The starting design is a nanobody that sits against a helix and a nearby loop of its target, a winged helix-turn-helix transcriptional regulator from Neotabrizicola shimadae. None of the binders here has been made or tested, and all structures and binding effects are predictions.

Target: METCEDPMPLDQIFMALGDPTRLAIVTRLLEGEATVAQLCAPFGLRQPTISRHLRVLEDAGLIVSGREATRRPRRLRPEAIAAISDWVEPFRKTWDGRFDLLEALADTDPESRKAGP

Starting binder: DVQLVESGGGLVQPGGSLRLSCAASGDIYRILYMGWYRQAPGKQRELVATIVLYSITFYADSVKGRFTISRDNAKNTVYLQMNSLRPEDTAVYYCNALIRLRSGRLEHYWGQGTLVTVSS

Backbone model:
């Protein structure tokens, strides 16, 4: 009932990613799900430390856990990744469009091209 | 397949420095992270340092401030600069990497190890 009208507050997602440990965790999870033990080992961190970071990521809507299995792997939520992508992509397209517009103006008016933007 | 080749081990006096290298080659789609582990005689292998992407680093408490891990992405090579070496740093140092293969499999790889001896 609640929760879905603006479920992905982008600032909270970026706040959660603004930490080197959490960036490393998300980078690993982009390649597939992982258990807490699998996340602890390569970073030399103890389980309580990793669990605290996982809570921050989960509260921001970046990950989910599978409680049904004894392993309880964590995985990225596709909706959170989509939110980041959807935010970035229009800026990329705007820059591409500005390049195309500048190219068109330069072809039409060589003096404008020399004068710069 | 994938191969990790370490180099740079040797004998050094306490207080000295060494630089280890590990080069990855083979059927690599993406390296997620690379790092160094060490194993002293009679002890379990322990993490020394890991680098994720280009600059996210993790260190064992026993080496913080003395060791620096870095990566050259153009050569798929990781380095461990070891300064202020102590006798307790004596161990076989192993390169480790988590690699996505072009086949799509995600696998850990280990080097054969390079011996570091810190002794007067």
């Amino acid at each position: 009932m609640e929760t879905c009208e603006d479920p992905m507050p982008l600032d909270q997602i970026f706040m959660a990613l603004g930490d080197p440990t959490r960036l490393a965790i998300v980078t690993r999870l982009l390649e597939g799900e992982a258990t807490v033990a699998q996340l602890c080992a390569p970073f030399g961190l103890r389980q309580p430390t990793i669990s605290r970071h996982l809570r921050v990521l989960e509260d921001a809507g970046l990950i989910v856990s599978g409680r049904e299995a004894t392993r309880r792997p964590r995985r990225l939520r596709p909706e959170a990744i989509a939110a980041i992508s959807d935010w970035v992509e229009p800026f990329r397209k705007t820059w591409d469009g500005r390049f195309d517009l500048l190219e068109a103006l330069a072809d039409t008016d060589p003096e404008s091209r020399k004068a710069g933007p | 397949d994938v191969q990790l080749v370490e180099s740079g081990g040797g004998l050094v006096q306490p207080g000295g420095s060494l630089r280890l290298s590990c080069a990855a080659s083979g059927d690599i789609y993406r390296i997620l992270y690379m790092g160094w582990y060490r194993q002293a005689p009679g002890k379990q292998r322990e993490l020394v340092a890991t680098i994720v992407l280009y600059s996210i680093t993790f260190y064992a408490d026993s080496v913080k401030g003395r060791f620096t891990i870095s990566r050259d992405n153009a050569k798929n090579t990781v380095y461990l600069q070891m300064n202020s070496l102590r006798p307790e740093d004596t161990a076989v140092y192993y390169c480790n990497a988590l690699i996505r293969l072009r086949s799509g499999r995600l696998e850990h790889y280990w080097g054969q190890g390079t011996l570091v001896t810190v002794s007067s």

Residues are numbered sequentially along each chain, without an antibody scheme. The binder's CDR2 covers a largely nonpolar patch: Val52 lies against target Ala24, Thr27 and Phe43, Leu53 against Thr27, Ile56 against Pro20 and Leu23, and Phe58 against Thr21, Ala24, Phe43 and Leu45. At the target loop, binder Leu47 meets Phe43, Tyr33 meets Pro42, and Thr50 hydrogen-bonds to the Pro42 backbone. Farther along the helix, binder Leu32 rests on target Arg28 and Glu31. Binder Arg30 and Arg100 form salt bridges with that glutamate, and Arg100 also hydrogen-bonds to its backbone.

Step 1, Leu98→Phe/Leu106→Val in CDR3, is predicted to stabilize the complex. Leu98 only grazes target Arg28, while the larger phenylalanine brushes Glu31 as well. The shorter Val106 gives up the leucine's faint contact with Arg28 and Glu31. Such light contacts do not explain the gain. Both swaps are carried forward.

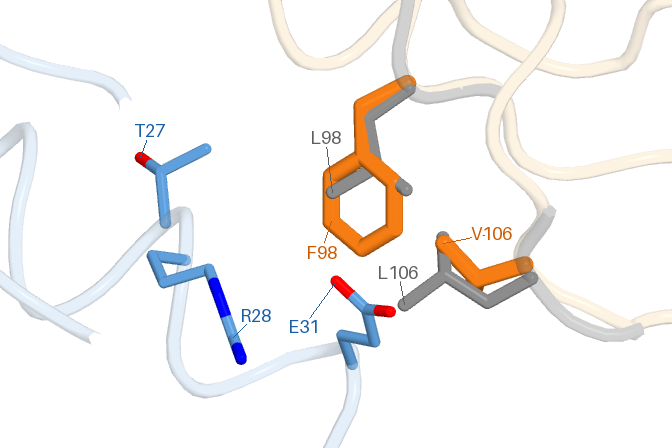
Leu98→Phe/Leu106→Val, with the old binder laid onto the new pose, old side chains gray, new ones orange, and target Thr27, Arg28 and Glu31 blue. The close-ups each come from a single predicted structure, whose polar contacts are dashed; the discussion ignores those that don't recur across predictions.

Step 2, Phe58→Val/Phe98→Lys/Arg100→Met, comes out far behind the best design so far in the prediction and is dropped. The variant cannot be placed reliably on the target. Valine probably cannot span the patch that Phe58 covers, and lysine replaces another ring with a flexible, charged chain. Arg100 has already lost its steady contacts after step 1, so its removal is a less obvious cause.

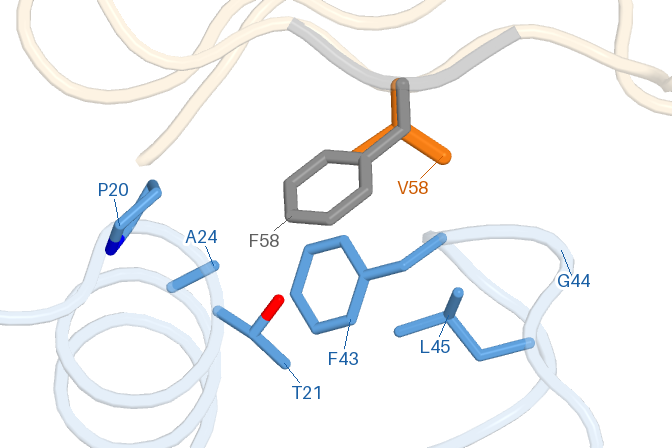
Phe58→Val laid onto the earlier pose, near target Thr21, Ala24, Phe43 and Leu45.

With step 3, Ile31→Thr/Thr57→Ile/Val106→Leu, the modelled interface improves. Position 31 in CDR1 and position 57 in CDR2 make no lasting target contact before or after, but the restored Leu106 reaches target Leu30, a natural nonpolar partner. The wider interface shifts too. Binder Phe98 gains Leu30, Leu47 gains Pro42, and Tyr33 leaves Pro42 to hydrogen-bond with Glu31, while Thr50 loses its backbone hydrogen bond and Val52 loses Phe43. Covering Leu30 may outweigh those losses, though no single swap can take the credit. This becomes the best design so far.

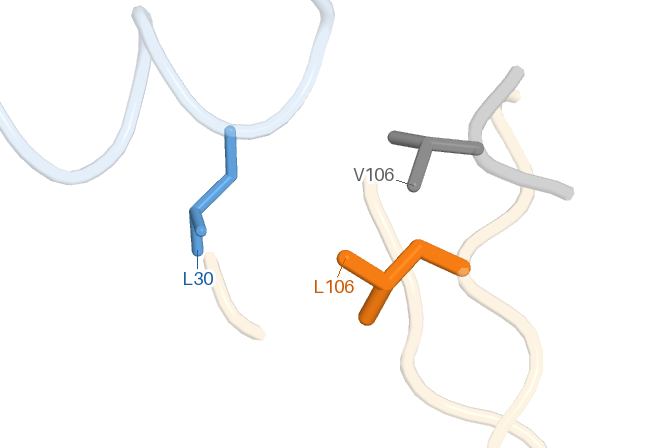
Val106→Leu beside target Leu30.

Step 4, Leu53→Ile/Tyr59→Glu in CDR2, is predicted to destabilize the complex greatly and is set aside. Leu53 only skims target Leu23 and Thr27, and Tyr59 skims Phe43 and Gly44, yet no dependable binding mode survives. Branching closer to the backbone or a charge beside Phe43 might be costly, but the contacts hardly account for so large an effect.

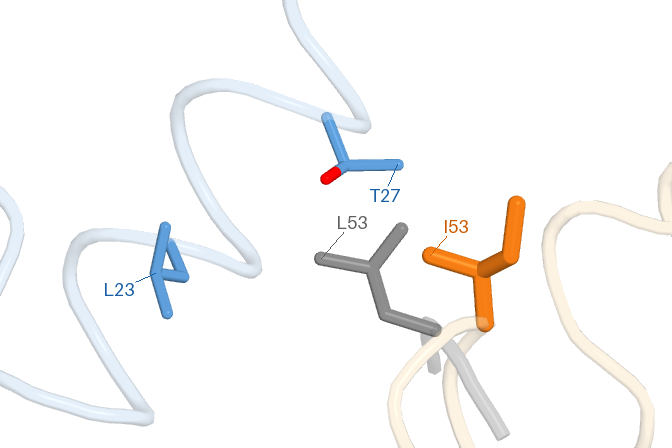
Leu53→Ile beside target Leu23 and Thr27.

In step 5, Phe58→Leu/Phe98→Leu, the modelled interface deteriorates sharply, so both rings stay. In the best design so far, Phe58 covers target Ala24, Phe43 and Leu45, and Phe98 lies on Leu30 and Glu31. With leucines, the binder's placement becomes uncertain. Nonpolar character alone seems insufficient at one or both positions, where a broad, flat ring may fit better.

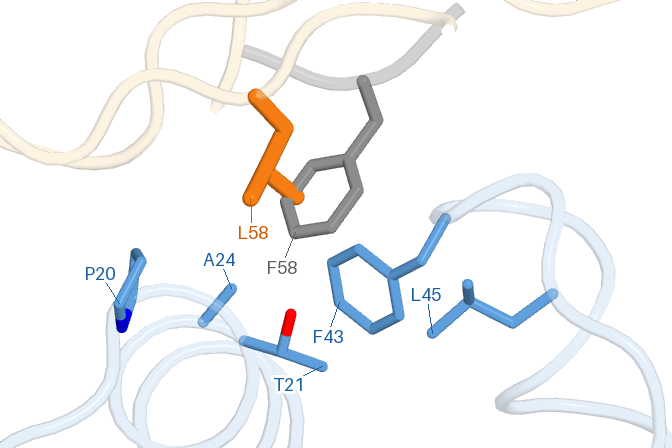
Phe58→Leu among target Ala24, Phe43 and Leu45.

Step 6, Tyr54→Arg/Ile56→Thr/Ile57→Ala, falls far behind in the prediction and is not kept. Ile56 touches target Pro20 and Leu23, whereas the smaller, more polar threonine holds only Pro20. Uncovering Leu23 is a plausible cost. Positions 54 and 57 have no persistent target contact in either design, but their swaps could alter the shape of CDR2.

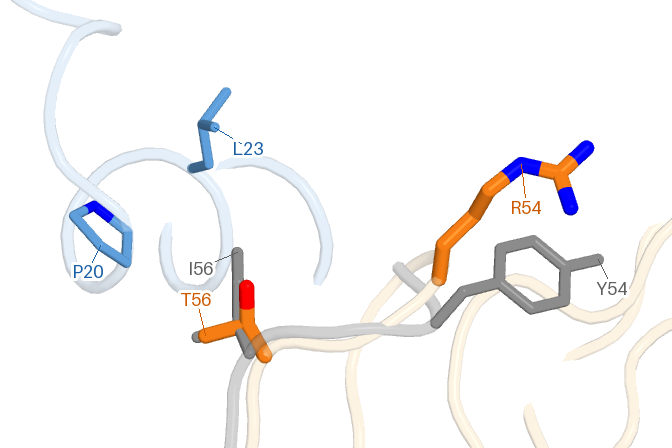
Ile56→Thr and Tyr54→Arg, with target Pro20 and Leu23.

For step 7, Leu53→Val/Phe58→Tyr/Phe98→Leu, the prediction is a strongly destabilized complex, and the swaps are discarded. No trustworthy pose emerges. Tyrosine keeps the ring at 58 but brings a hydroxyl toward nonpolar target Ala24, Phe43 and Leu45, where it may lack a partner. Leu98 is shared with step 5, however, and reduced cover of target Leu30 could contribute to both results.

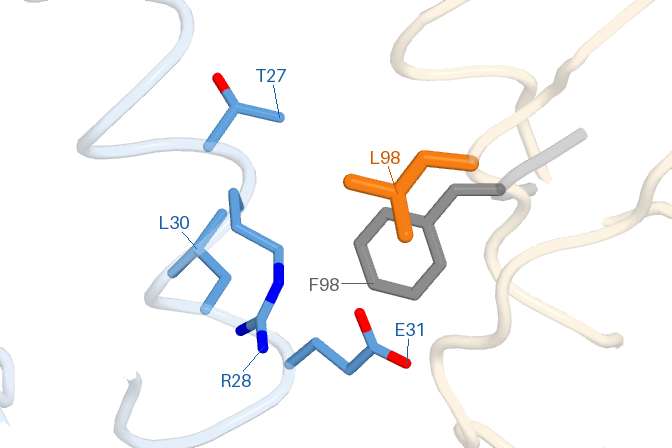
Phe98→Leu near target Thr27, Arg28, Leu30 and Glu31.

Step 8, Arg30→Gly/Ile56→Thr/Leu106→Lys, makes the modelled interface deteriorate badly and is dropped. Binder Arg30 no longer has a steady contact to lose, but Ile56 rests on target Pro20 and Leu23, and Leu106 on target Leu30. The variant has no clear placement, perhaps because polar or charged side chains replace nonpolar ones at both ends of the helical site.

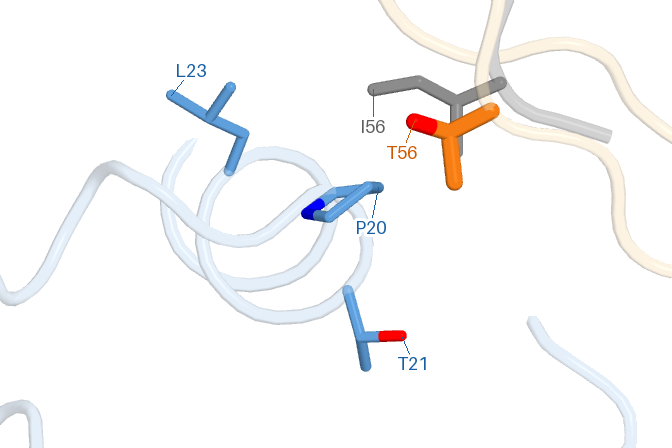
Ile56→Thr beside target Pro20, Thr21 and Leu23.

Step 9, Phe58→Tyr/Phe98→Lys, comes out far behind in the prediction, leaving the best design so far unchanged. Its contacts cannot be read with confidence. Lysine might in principle pair with target Glu31, but it gives up the ring that covers Leu30, and the hydroxyl at 58 again may suit the patch around target Phe43 poorly. Either swap could be responsible.

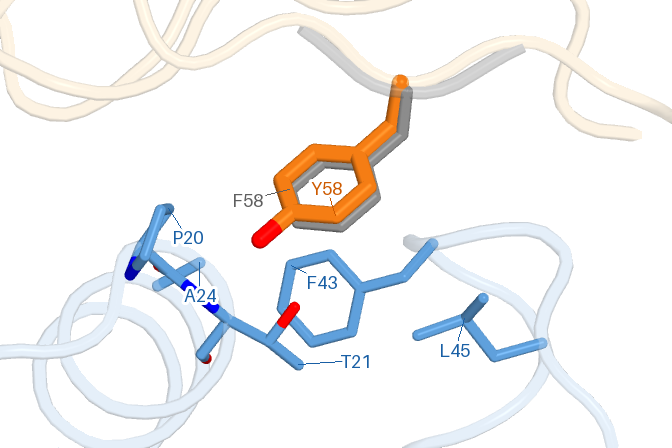
Phe58→Tyr laid onto the earlier pose, with target Ala24, Phe43 and Leu45.

Step 10, Leu53→Gly/Phe58→Trp/Tyr59→Arg, is predicted to destabilize the complex severely and is set aside. The binder finds no convincing position. Tryptophan may be too bulky for the space Phe58 occupies, glycine may loosen CDR2, and arginine puts a charge where Tyr59 brushes target Phe43 and Gly44. These effects cannot be separated.

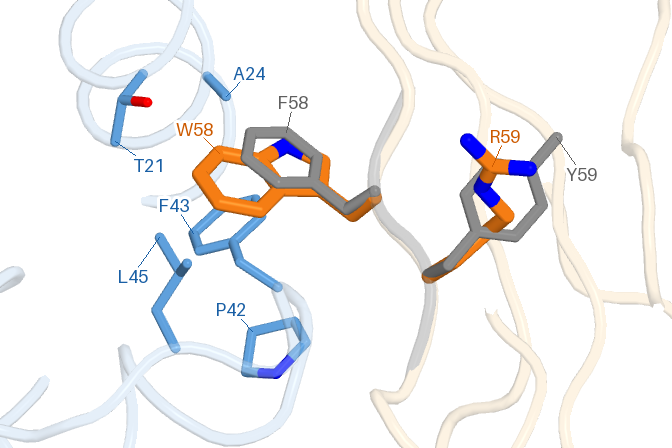
Phe58→Trp and Tyr59→Arg laid onto the earlier pose, near target Ala24, Pro42, Phe43 and Leu45.

With step 11, Val52→Ile/Leu53→Val/Phe98→Arg, the modelled interface deteriorates greatly, and nothing is carried forward. The new pose is unreliable. Val52 already lies against target Ala24 and Thr27, so an extra methyl group could crowd the helix. Trading Phe98 for a charged side chain beside target Leu30 is at least as plausible a cause.

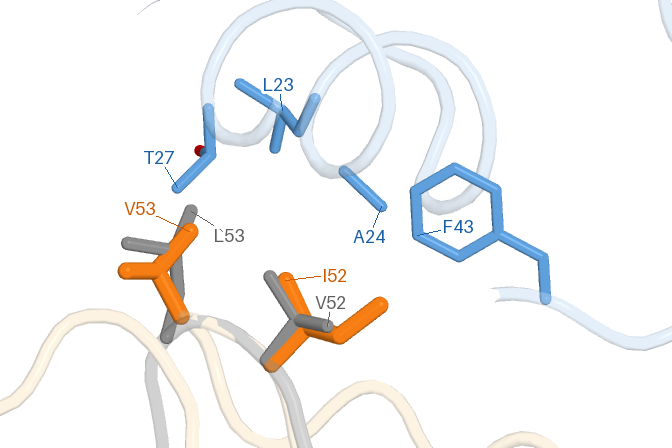
Val52→Ile and Leu53→Val laid onto the earlier pose, with target Leu23, Ala24, Thr27 and Phe43.

Step 12, Tyr33→Asp/Leu53→Asp/Ile56→Leu, lands far behind in the prediction and is discarded. No well-defined complex results. Asp33 replaces a hydrogen-bond partner of target Glu31 with a like charge, and Asp53 brings a carboxylate near target Leu23. Leu56 stays nonpolar, but its different branching may fit Pro20 and Leu23 less well.

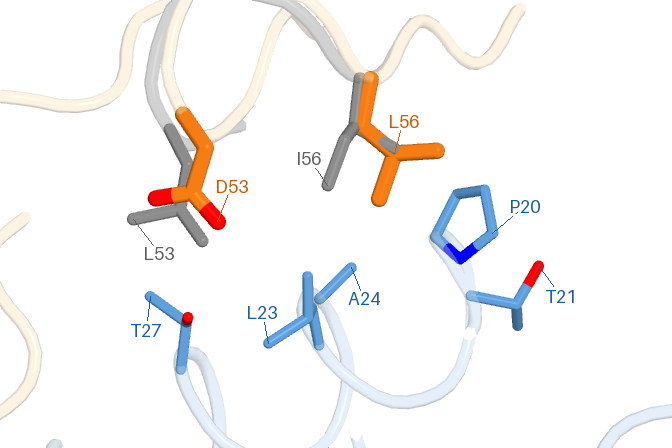
Ile56→Leu and Leu53→Asp laid onto the earlier pose, near target Pro20, Leu23 and Thr27.

Step 13, Tyr29→Ser/Tyr33→Asp/His108→Arg, comes out ahead in the prediction. In CDR3, His108 only grazes target Glu31, while the longer, positively charged arginine lies against it and forms a salt bridge. Asp33 loses the tyrosine's hold on Glu31, and position 29 has no steady contact either way. The salt bridge is the likeliest source of the gain, though it is not tested alone. Asp33 is tolerated in this company, which casts some suspicion on the CDR2 swaps of step 12. All three swaps join the best design so far.

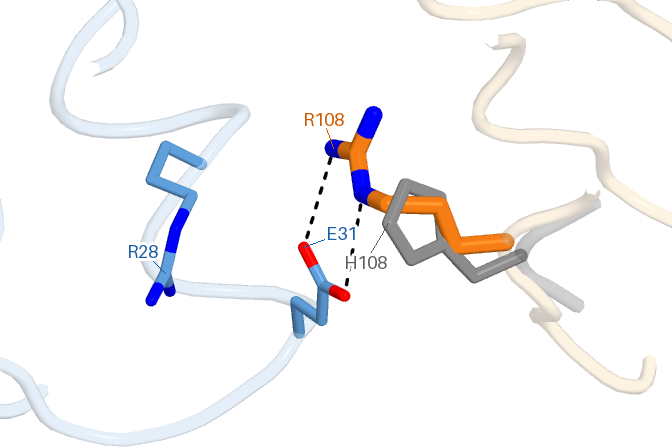
His108→Arg beside target Arg28 and Glu31.

Step 14, Leu53→Asp/Phe98→Leu/Arg108→Val, is predicted to destabilize the complex heavily and is dropped. The variant cannot be positioned with any certainty. Valine cannot make the salt bridge to target Glu31, and leucine offers Leu30 and Glu31 less surface than Phe98 does. A charge at 53 near target Leu23 may add to the cost.

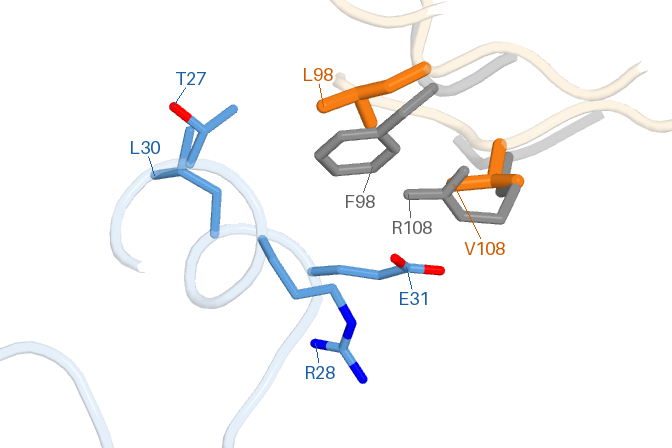
Phe98→Leu and Arg108→Val laid onto the earlier pose, with target Arg28, Leu30 and Glu31.

In step 15, Val52→Thr/Tyr59→Phe, the modelled interface deteriorates steeply, and neither swap is kept. Both look conservative, yet no reliable pose remains. Threonine is about the size of valine but puts a hydroxyl into the contact with target Ala24 and Thr27, where burying it may be costly. Tyr59 touches the target loop only lightly, though its own hydroxyl could matter within the binder.

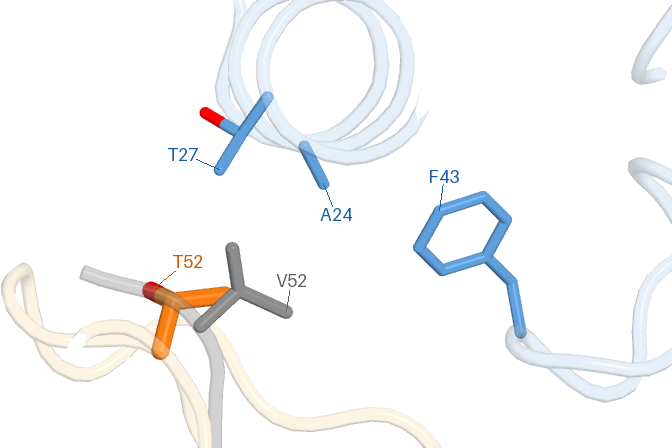
Val52→Thr laid onto the earlier pose, near target Ala24, Thr27 and Phe43.

Step 16, Leu53→Ala/Leu106→Gln, comes out far behind in the prediction and is set aside. Its placement is again uncertain. Alanine shortens a side chain that skims target Leu23 and Thr27, and glutamine offers a polar amide where Leu106 meets Leu30. Lost nonpolar cover at either spot could explain the result.

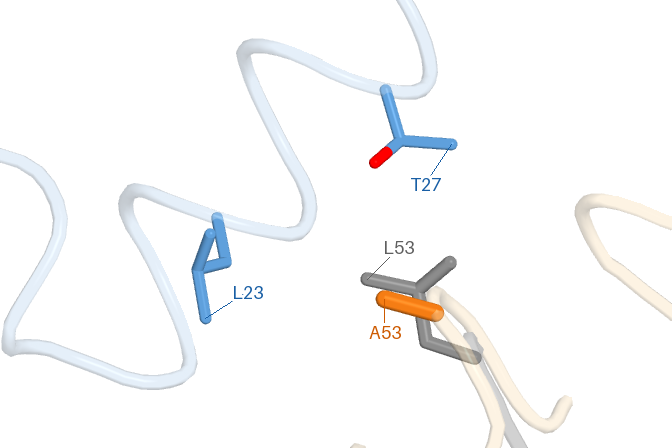
Leu53→Ala beside target Leu23 and Thr27.

The best design overall is the one from step 13, which comes out far ahead of the start in the prediction and has a confidently modelled interface. It carries Tyr29→Ser/Ile31→Thr/Tyr33→Asp/Thr57→Ile/Leu98→Phe/His108→Arg, with position 106 back at its original leucine.

Final binder: DVQLVESGGGLVQPGGSLRLSCAASGDISRTLDMGWYRQAPGKQRELVATIVLYSIIFYADSVKGRFTISRDNAKNTVYLQMNSLRPEDTAVYYCNAFIRLRSGRLERYWGQGTLVTVSS

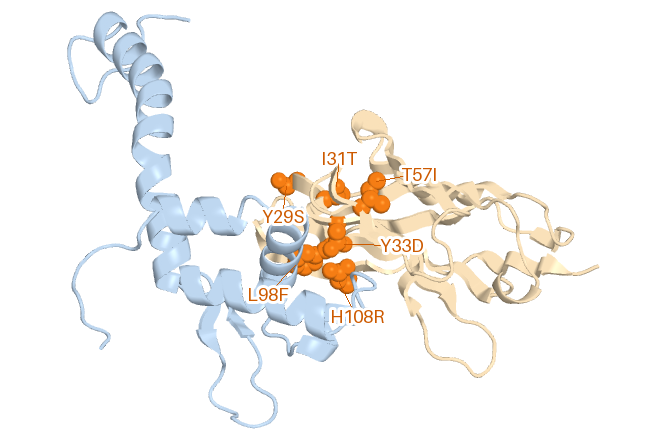
The whole final complex, with the target pale blue, the binder pale orange and the side chains that differ from the start as orange spheres.

For this target, the predictions favor a closely fitted nonpolar surface with a positive charge at its edge. In CDR2, that means Val52 on target Ala24 and Thr27, Ile56 on Pro20 and Leu23, and Phe58 between Thr21, Ala24, Phe43 and Leu45, supported by framework Leu47 on Pro42 and Phe43. In CDR3, they favor the ring of Phe98 over target Leu30 and Glu31, aliphatic Leu106 against Leu30, and a long, basic Arg108 paired with Glu31.

The predictions disfavor polar or charged replacements at binder positions 52, 56, 98 and 106, and smaller, larger or hydroxylated substitutes for Phe58. Every variant that alters Leu53 or Tyr59 also falls far behind, so a light contact is no sign that a position is free to change. Because all swaps come in combinations, these preferences are firmer as a pattern than for any single residue.